Changes to a minibinder against an Actinomycetes HNH endonuclease

Target, an HNH endonuclease from Actinomycetes, possibly a single domain of it: MIVDPIAHAHEIARFATYCVPGPREGSCTIYTGAIGDDGYGRFWVGRAGGPSVVRAQRFAYAAVYGWIDGGVVAMHECDNPICVRAGAGHVVPGTQADNLAHMAHRGRGGGSGYGRGGTGLDRQARRARALALRDAVAAGWDDRAVQAALGVAMPGQLGLFDWDETSPDAREVADESNRVSP

Starting binder: MEKEELKEEIKVLAKITKALFIFIVQQPGYLSEEDFEKVYKEMIKIIKIILKAIKELEKELKEEE

Co-folded model of the target and the binder:
Amino acid sequence: MIVDPIAHAHEIARFATYCVPGPREGSCTIYTGAIGDDGYGRFWVGRAGGPSVVRAQRFAYAAVYGWIDGGVVAMHECDNPICVRAGAGHVVPGTQADNLAHMAHRGRGGGSGYGRGGTGLDRQARRARALALRDAVAAGWDDRAVQAALGVAMPGQLGLFDWDETSPDAREVADESNRVSP
Amino acid sequence: MEKEELKEEIKVLAKITKALFIFIVQQPGYLSEEDFEKVYKEMIKIIKIILKAIKELEKELKEEE
Repeated sequence: MIVDPIAHAHEIARFATYCVPGPREGSCTIYTGAIGDDGYGRFWVGRAGGPSVVRAQRFAYAAVYGWIDGGVVAMHECDNPICVRAGAGHVVPGTQADNLAHMAHRGRGGGSGYGRGGTGLDRQARRARALALRDAVAAGWDDRAVQAALGVAMPGQLGLFDWDETSPDAREVADESNRVSP
Repeated sequence: MEKEELKEEIKVLAKITKALFIFIVQQPGYLSEEDFEKVYKEMIKIIKIILKAIKELEKELKEEE
């Protein structure tokens, strides 16, 4: 997907109106537009052949860097399904295998966390968290509300000594996965 | 405004929109929390103004076609 600053300026401008950035370096930026059944933000774009819908984080990455390859997944290192901050610790490019490995590393026994949507329960949990996050910033950023929303339907259960060394910005991390699976 | 001047102005405004967008989503960290909140909210207002300007210039450009 290409997001050209000249040809797609209307899309970039509209997308910006859905962004609520956290107040600090390394904070997530929360997408406040539509949330799909998969728990990710949805954004309408115009292309040849008419309007289409893309994941909000995929648009955000392409808007910052100009493009994102069709074979690439826009991954959330921050475990915030509606984060649209592009870059290390937040939305980064990866293969589908990288996305699966990232979800497994976060303590998901035999299943996916955020990116797979392999079971209806995983998808429901991600969507519940996304809705809570959007509500948490409805009147502007609120640190306590955002932290509480990140804890909604967390996939982790029991502590396994899985260490997540790749935690996003530590000040903004809501990752609680010393556990194998909820 | 001449056709080529309209195109150039649209291009410059579009590039400014992206620069403001990147500032908002990257949260540069050198502003206080209070100042950043005020600044990004004003940048959103500026982006909306720029979008209206781009739309008007695009309409004017079509009328010259």

All structures and effects on binding described here were predicted by computer, and none was measured.

The first variant, E33D with K55Y in the binder's second helix, gave a predicted loss against the starting design, which remained the reference. The shorter D33 kept the salt bridge to target R24 and the contact with P23, but no longer packed against R24. K55 had rested on target H10, whereas Y55 found no steady partner. Either loss of packing could have contributed.

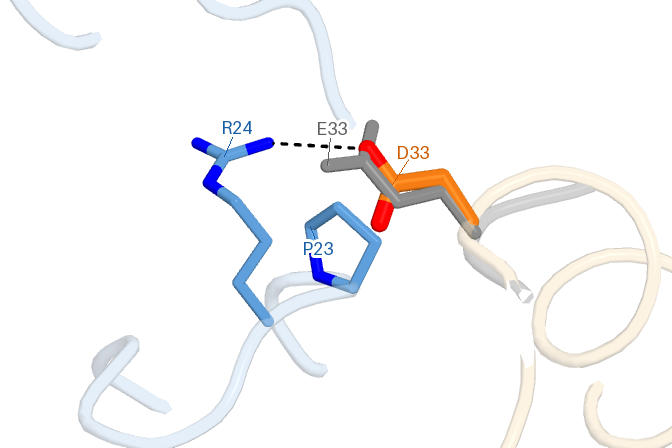
E33D near target P23 and R24, with the old side chain gray, the new one orange and target residues blue, as in all the close-ups. Throughout, dashed lines are the polar contacts of just the one model drawn; the description keeps to bonds found in a majority of the models.

Combining K18Q in the first helix with I47G in the second produced a large predicted loss. Q18 preserved the lysine's contact with target P5 and hydrogen bond to the A63 backbone, but G47 only grazed target A13, where isoleucine had packed. Binder I44 also left target A16, although binder F21 and I22 picked up V64. Glycine removes nonpolar surface and tends to destabilize helices, making it the likelier cause.

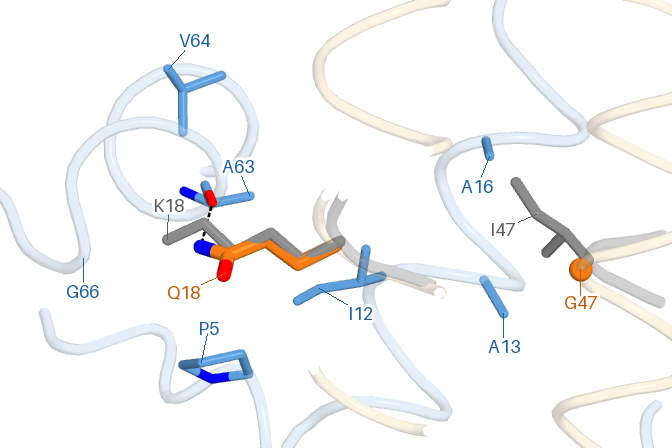
K18Q and I47G with target P5, A13, A16, A63 and V64.

Q26W with F36A also led to a large predicted loss. Position 26, at the end of the first helix, bonded to target R85 through its backbone, and tryptophan kept that bond. In the second helix, F36 had covered target P21 and P23, while alanine reached only P23. Binder V25 lost its bond to target T29 and I44 its contact with A16, despite new contacts nearby with target V64 and R85. Aromatic rings stack well on proline, so removing one plausibly mattered.

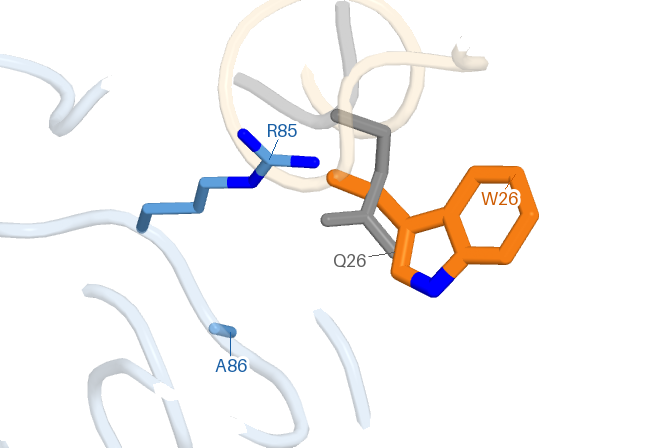
Q26W beside target R85 and A86.

A14Q and F21Q, both in the first helix, brought a large predicted loss and left the binder without a reliable placement. A14 had sat against target I6, and F21 had filled a nonpolar patch formed by target I12, F15, A16 and A63. A polar amide would probably replace that ring poorly, though crowding at position 14 could also have been responsible.

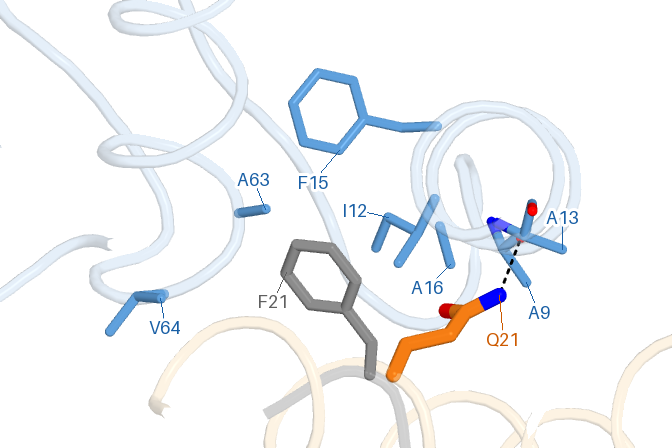
F21Q among target I12, F15, A16, A63 and V64.

A large predicted loss followed Y40L with I47M in the second helix. L40 still touched target P21, as tyrosine had, and M47 extended from target A13 to A16. However, binder I44 lost target A16 and binder K48 lost target T17. The substitutions may have shifted how this helix lay on the target, even though both new side chains made contact.

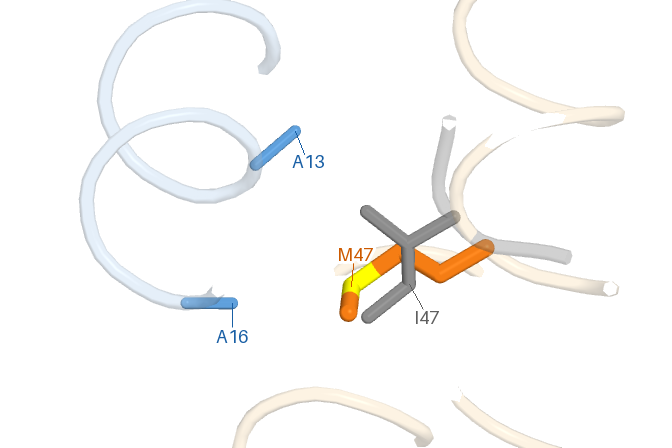
I47M facing target A13 and A16.

Q27V with F36E resulted in a predicted loss. From the loop between the binder's helices, Q27 had packed against target P21 and R85 and hydrogen-bonded to T29, R85 and the C28 backbone. Valine, whose side chain cannot hydrogen-bond, held none of these. E36 gave up target P21 and scarcely reached P23. Binder K48 also lost target T17, and binder E33 came close to the like-charged target D143, leaving several possible causes.

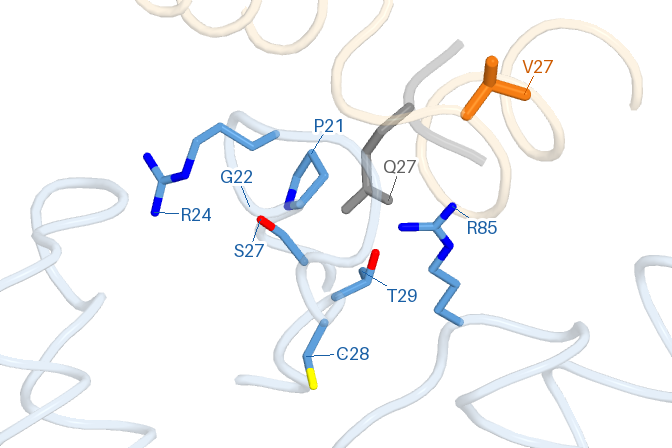
Q27V with target P21, C28, T29 and R85.

The pair T17V and E58D came out as a predicted loss. In the first helix, V17 added target I12 to the existing A13 contact. Near the end of the second, D58 appeared too short to keep the glutamate's hydrogen bond and packing with target H10. Binder Y40 gained packing and a hydrogen bond with target C19, but V25 lost its bond to target T29, and E33 again approached target D143. The extra contacts evidently did not compensate.

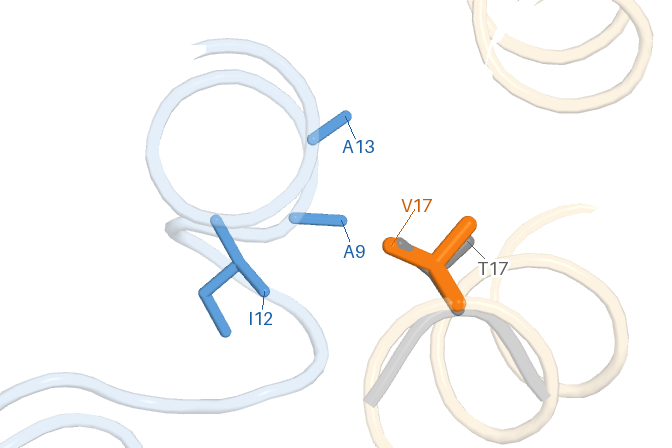
T17V near target A9, I12 and A13.

With Q27D and Y40L, the predicted loss was large, and no dependable complex emerged. Aspartate is shorter than glutamine and cannot donate the hydrogen bond that a target backbone carbonyl needs, so it may have disrupted the network around target C28 and T29. Leucine again removed the ring beside target P21. Y40L had now appeared in two large losses, although never alone.

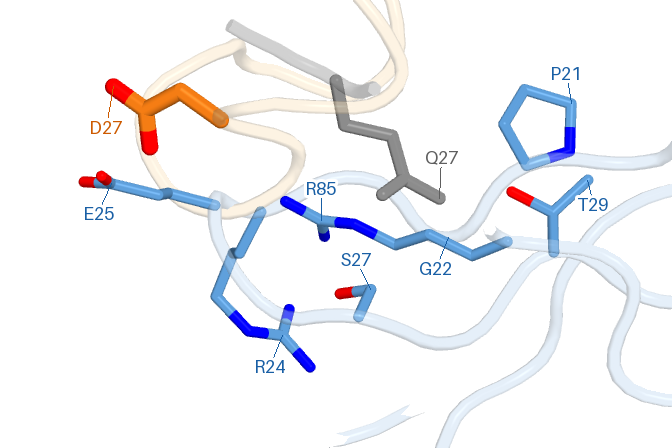
Q27D near target P21, T29 and R85, with the variant laid onto the earlier design's pose.

E37M with K55R, both in the second helix, gave a predicted gain. E37 had made no lasting contact, whereas M37 packed against target P23, a nonpolar ring well suited to methionine's flexible chain. R55 maintained the lysine's contact with target H10. Binder Q27 also gained packing on target R24 and hydrogen bonds to the P23 and E25 backbones. The added contacts around this target loop offered a likely explanation, though neither change was tested separately. Both were carried forward in the new reference.

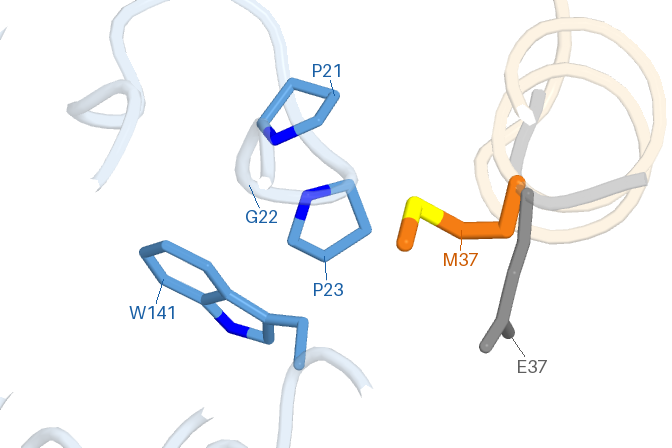
E37M with target P21, G22, P23 and W141.

Adding K18M and I54P to that reference caused a large predicted loss, with no trustworthy binding position. K18 had touched target P5 and donated hydrogen bonds to the A63 and V64 backbones, which methionine's side chain cannot do. I54 had only brushed target A9 and H10, but proline there would probably distort the second helix. Either change could have been enough.

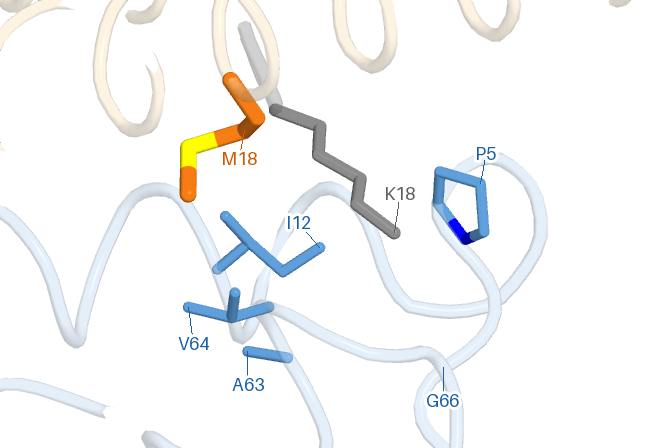
K18M near target P5, A63 and V64, with the variant laid onto the earlier design's pose.

K18L with V25L likewise showed a large predicted loss and an uncertain placement. Leucine at 18 again removed the donor facing the target backbone. V25, late in the first helix, had packed against target C19 while its backbone bonded to target T29. A larger side chain there might have pushed the two chains out of hydrogen-bonding range.

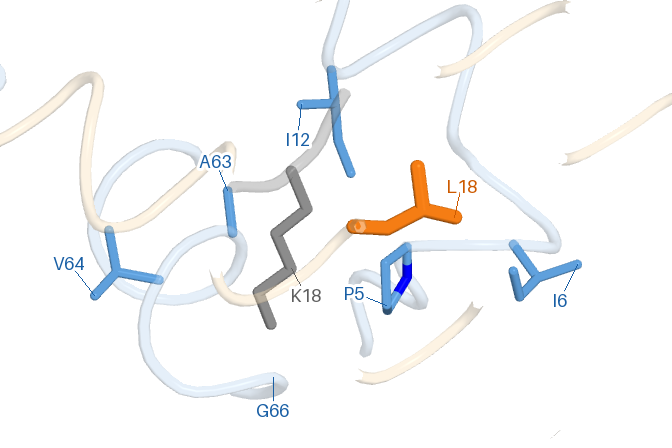
K18L with target P5, I6, A63 and V64.

For A14D with L51F, the outcome was a large predicted loss, and the complex could not be modelled with confidence. Aspartate put a charge where alanine had met the nonpolar target I6. Phenylalanine added bulk in the second helix, where L51 had fitted against target H10 and A13. Both replacements of A14 had been larger and more polar, which suggested, without isolating the effect, that a small nonpolar residue suited it.

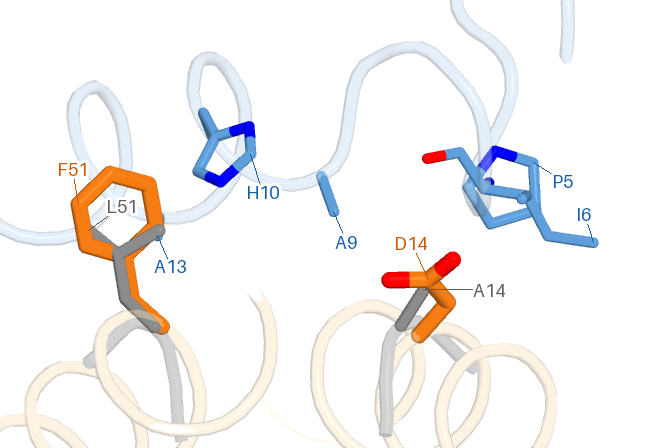
L51F and A14D with target I6, H10 and A13.

K18H together with L51D yielded a predicted gain. H18 kept the contact with target P5 and the hydrogen bond to the A63 backbone, though not the one to V64. D51 stayed against target A13 and replaced leucine's packing on H10 with a hydrogen bond, while binder I54 settled onto H10. A carboxylate can accept a bond from a histidine ring, so this pairing may have driven the gain, although H18 could have shared in it. The variant became the reference, retaining M37 and R55.

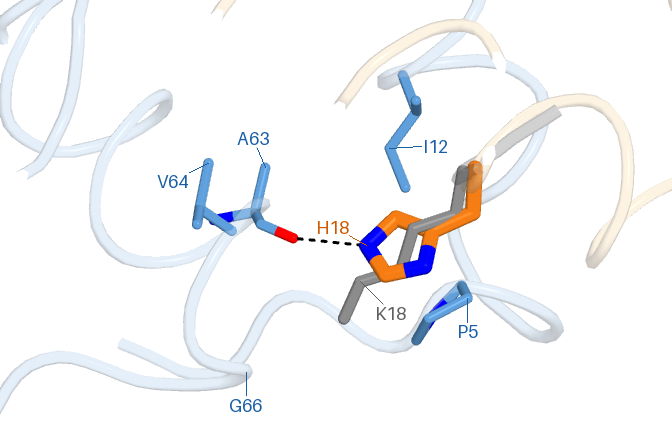
K18H beside target P5, A63 and V64.

K11E with Q27R left predicted binding essentially unchanged, and the reference was kept. In the first helix, E11 packed against target I6 as lysine had, presumably through the nonpolar stem both share. Q27 had contacted target P21, S27 and R85 and hydrogen-bonded to T29 and the G22 and C28 backbones. Arginine instead packed on target R24 and bonded to the P23 and R24 backbones. A long donor thus seemed able to find alternative partners in this loop.

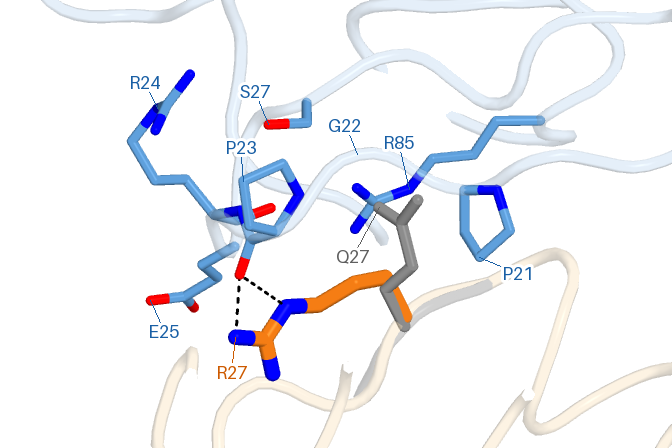
Q27R among target P21, G22, P23, R24 and R85.

V25Y with Y40M produced a large predicted loss and no well-defined complex. Tyrosine put a bulky ring where valine had fitted against target C19, and methionine removed the ring beside target P21. The result was consistent with earlier losses involving an enlarged residue 25 or a nonaromatic residue 40, but did not separate the two.

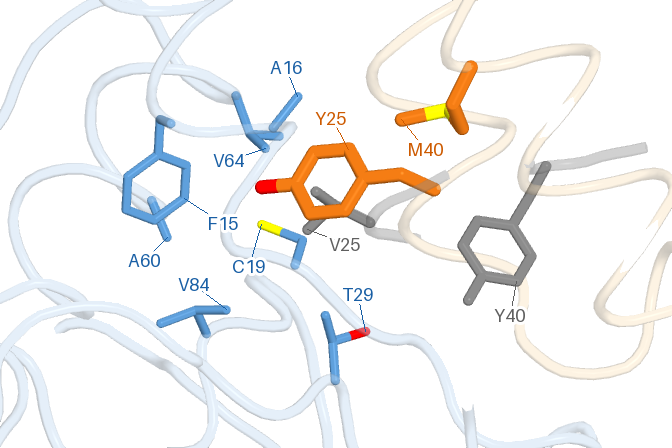
V25Y and Y40M with target F15, A16, C19, T29 and V64.

The best design overall carried K18H, E37M, L51D and K55R, with a predicted gain over the start and a confidently modelled interface.

Final binder: MEKEELKEEIKVLAKITHALFIFIVQQPGYLSEEDFMKVYKEMIKIIKIIDKAIRELEKELKEEE

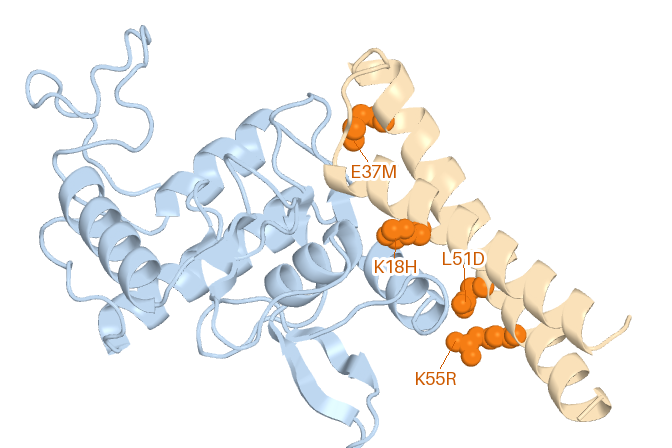
The whole final complex, with the target pale blue, the binder pale orange and the side chains that differ from the start as orange spheres.

Because changes came in pairs, the preferences of individual positions remained inferences. Along the binder's first helix, the predictions favored a small nonpolar A14 against target I6, aromatic F21 in the patch of target I12, F15, A16 and A63, and compact V25 beside target C19 and T29. Position 18 appeared to need a hydrogen-bond donor for the target A63 backbone, with histidine in the best design, although a donor alone did not prevent a loss. At loop position 27, they favored a long donor, glutamine or arginine, facing the target's backbone.

Along the second helix, the predictions favored aromatic F36 and Y40 on target P21, M37 on P23, E33 paired with R24, and I47 against A13. Around target H10, they favored the hydrogen-bond acceptors D51 and E58, with I54 and R55 providing packing. They weighed against glycine or proline within this helix, added bulk at 14, 25 or 51, nonpolar residues at 18, shorter side chains at 27, 33 or 58, and removal of the rings at 21, 36 and 40.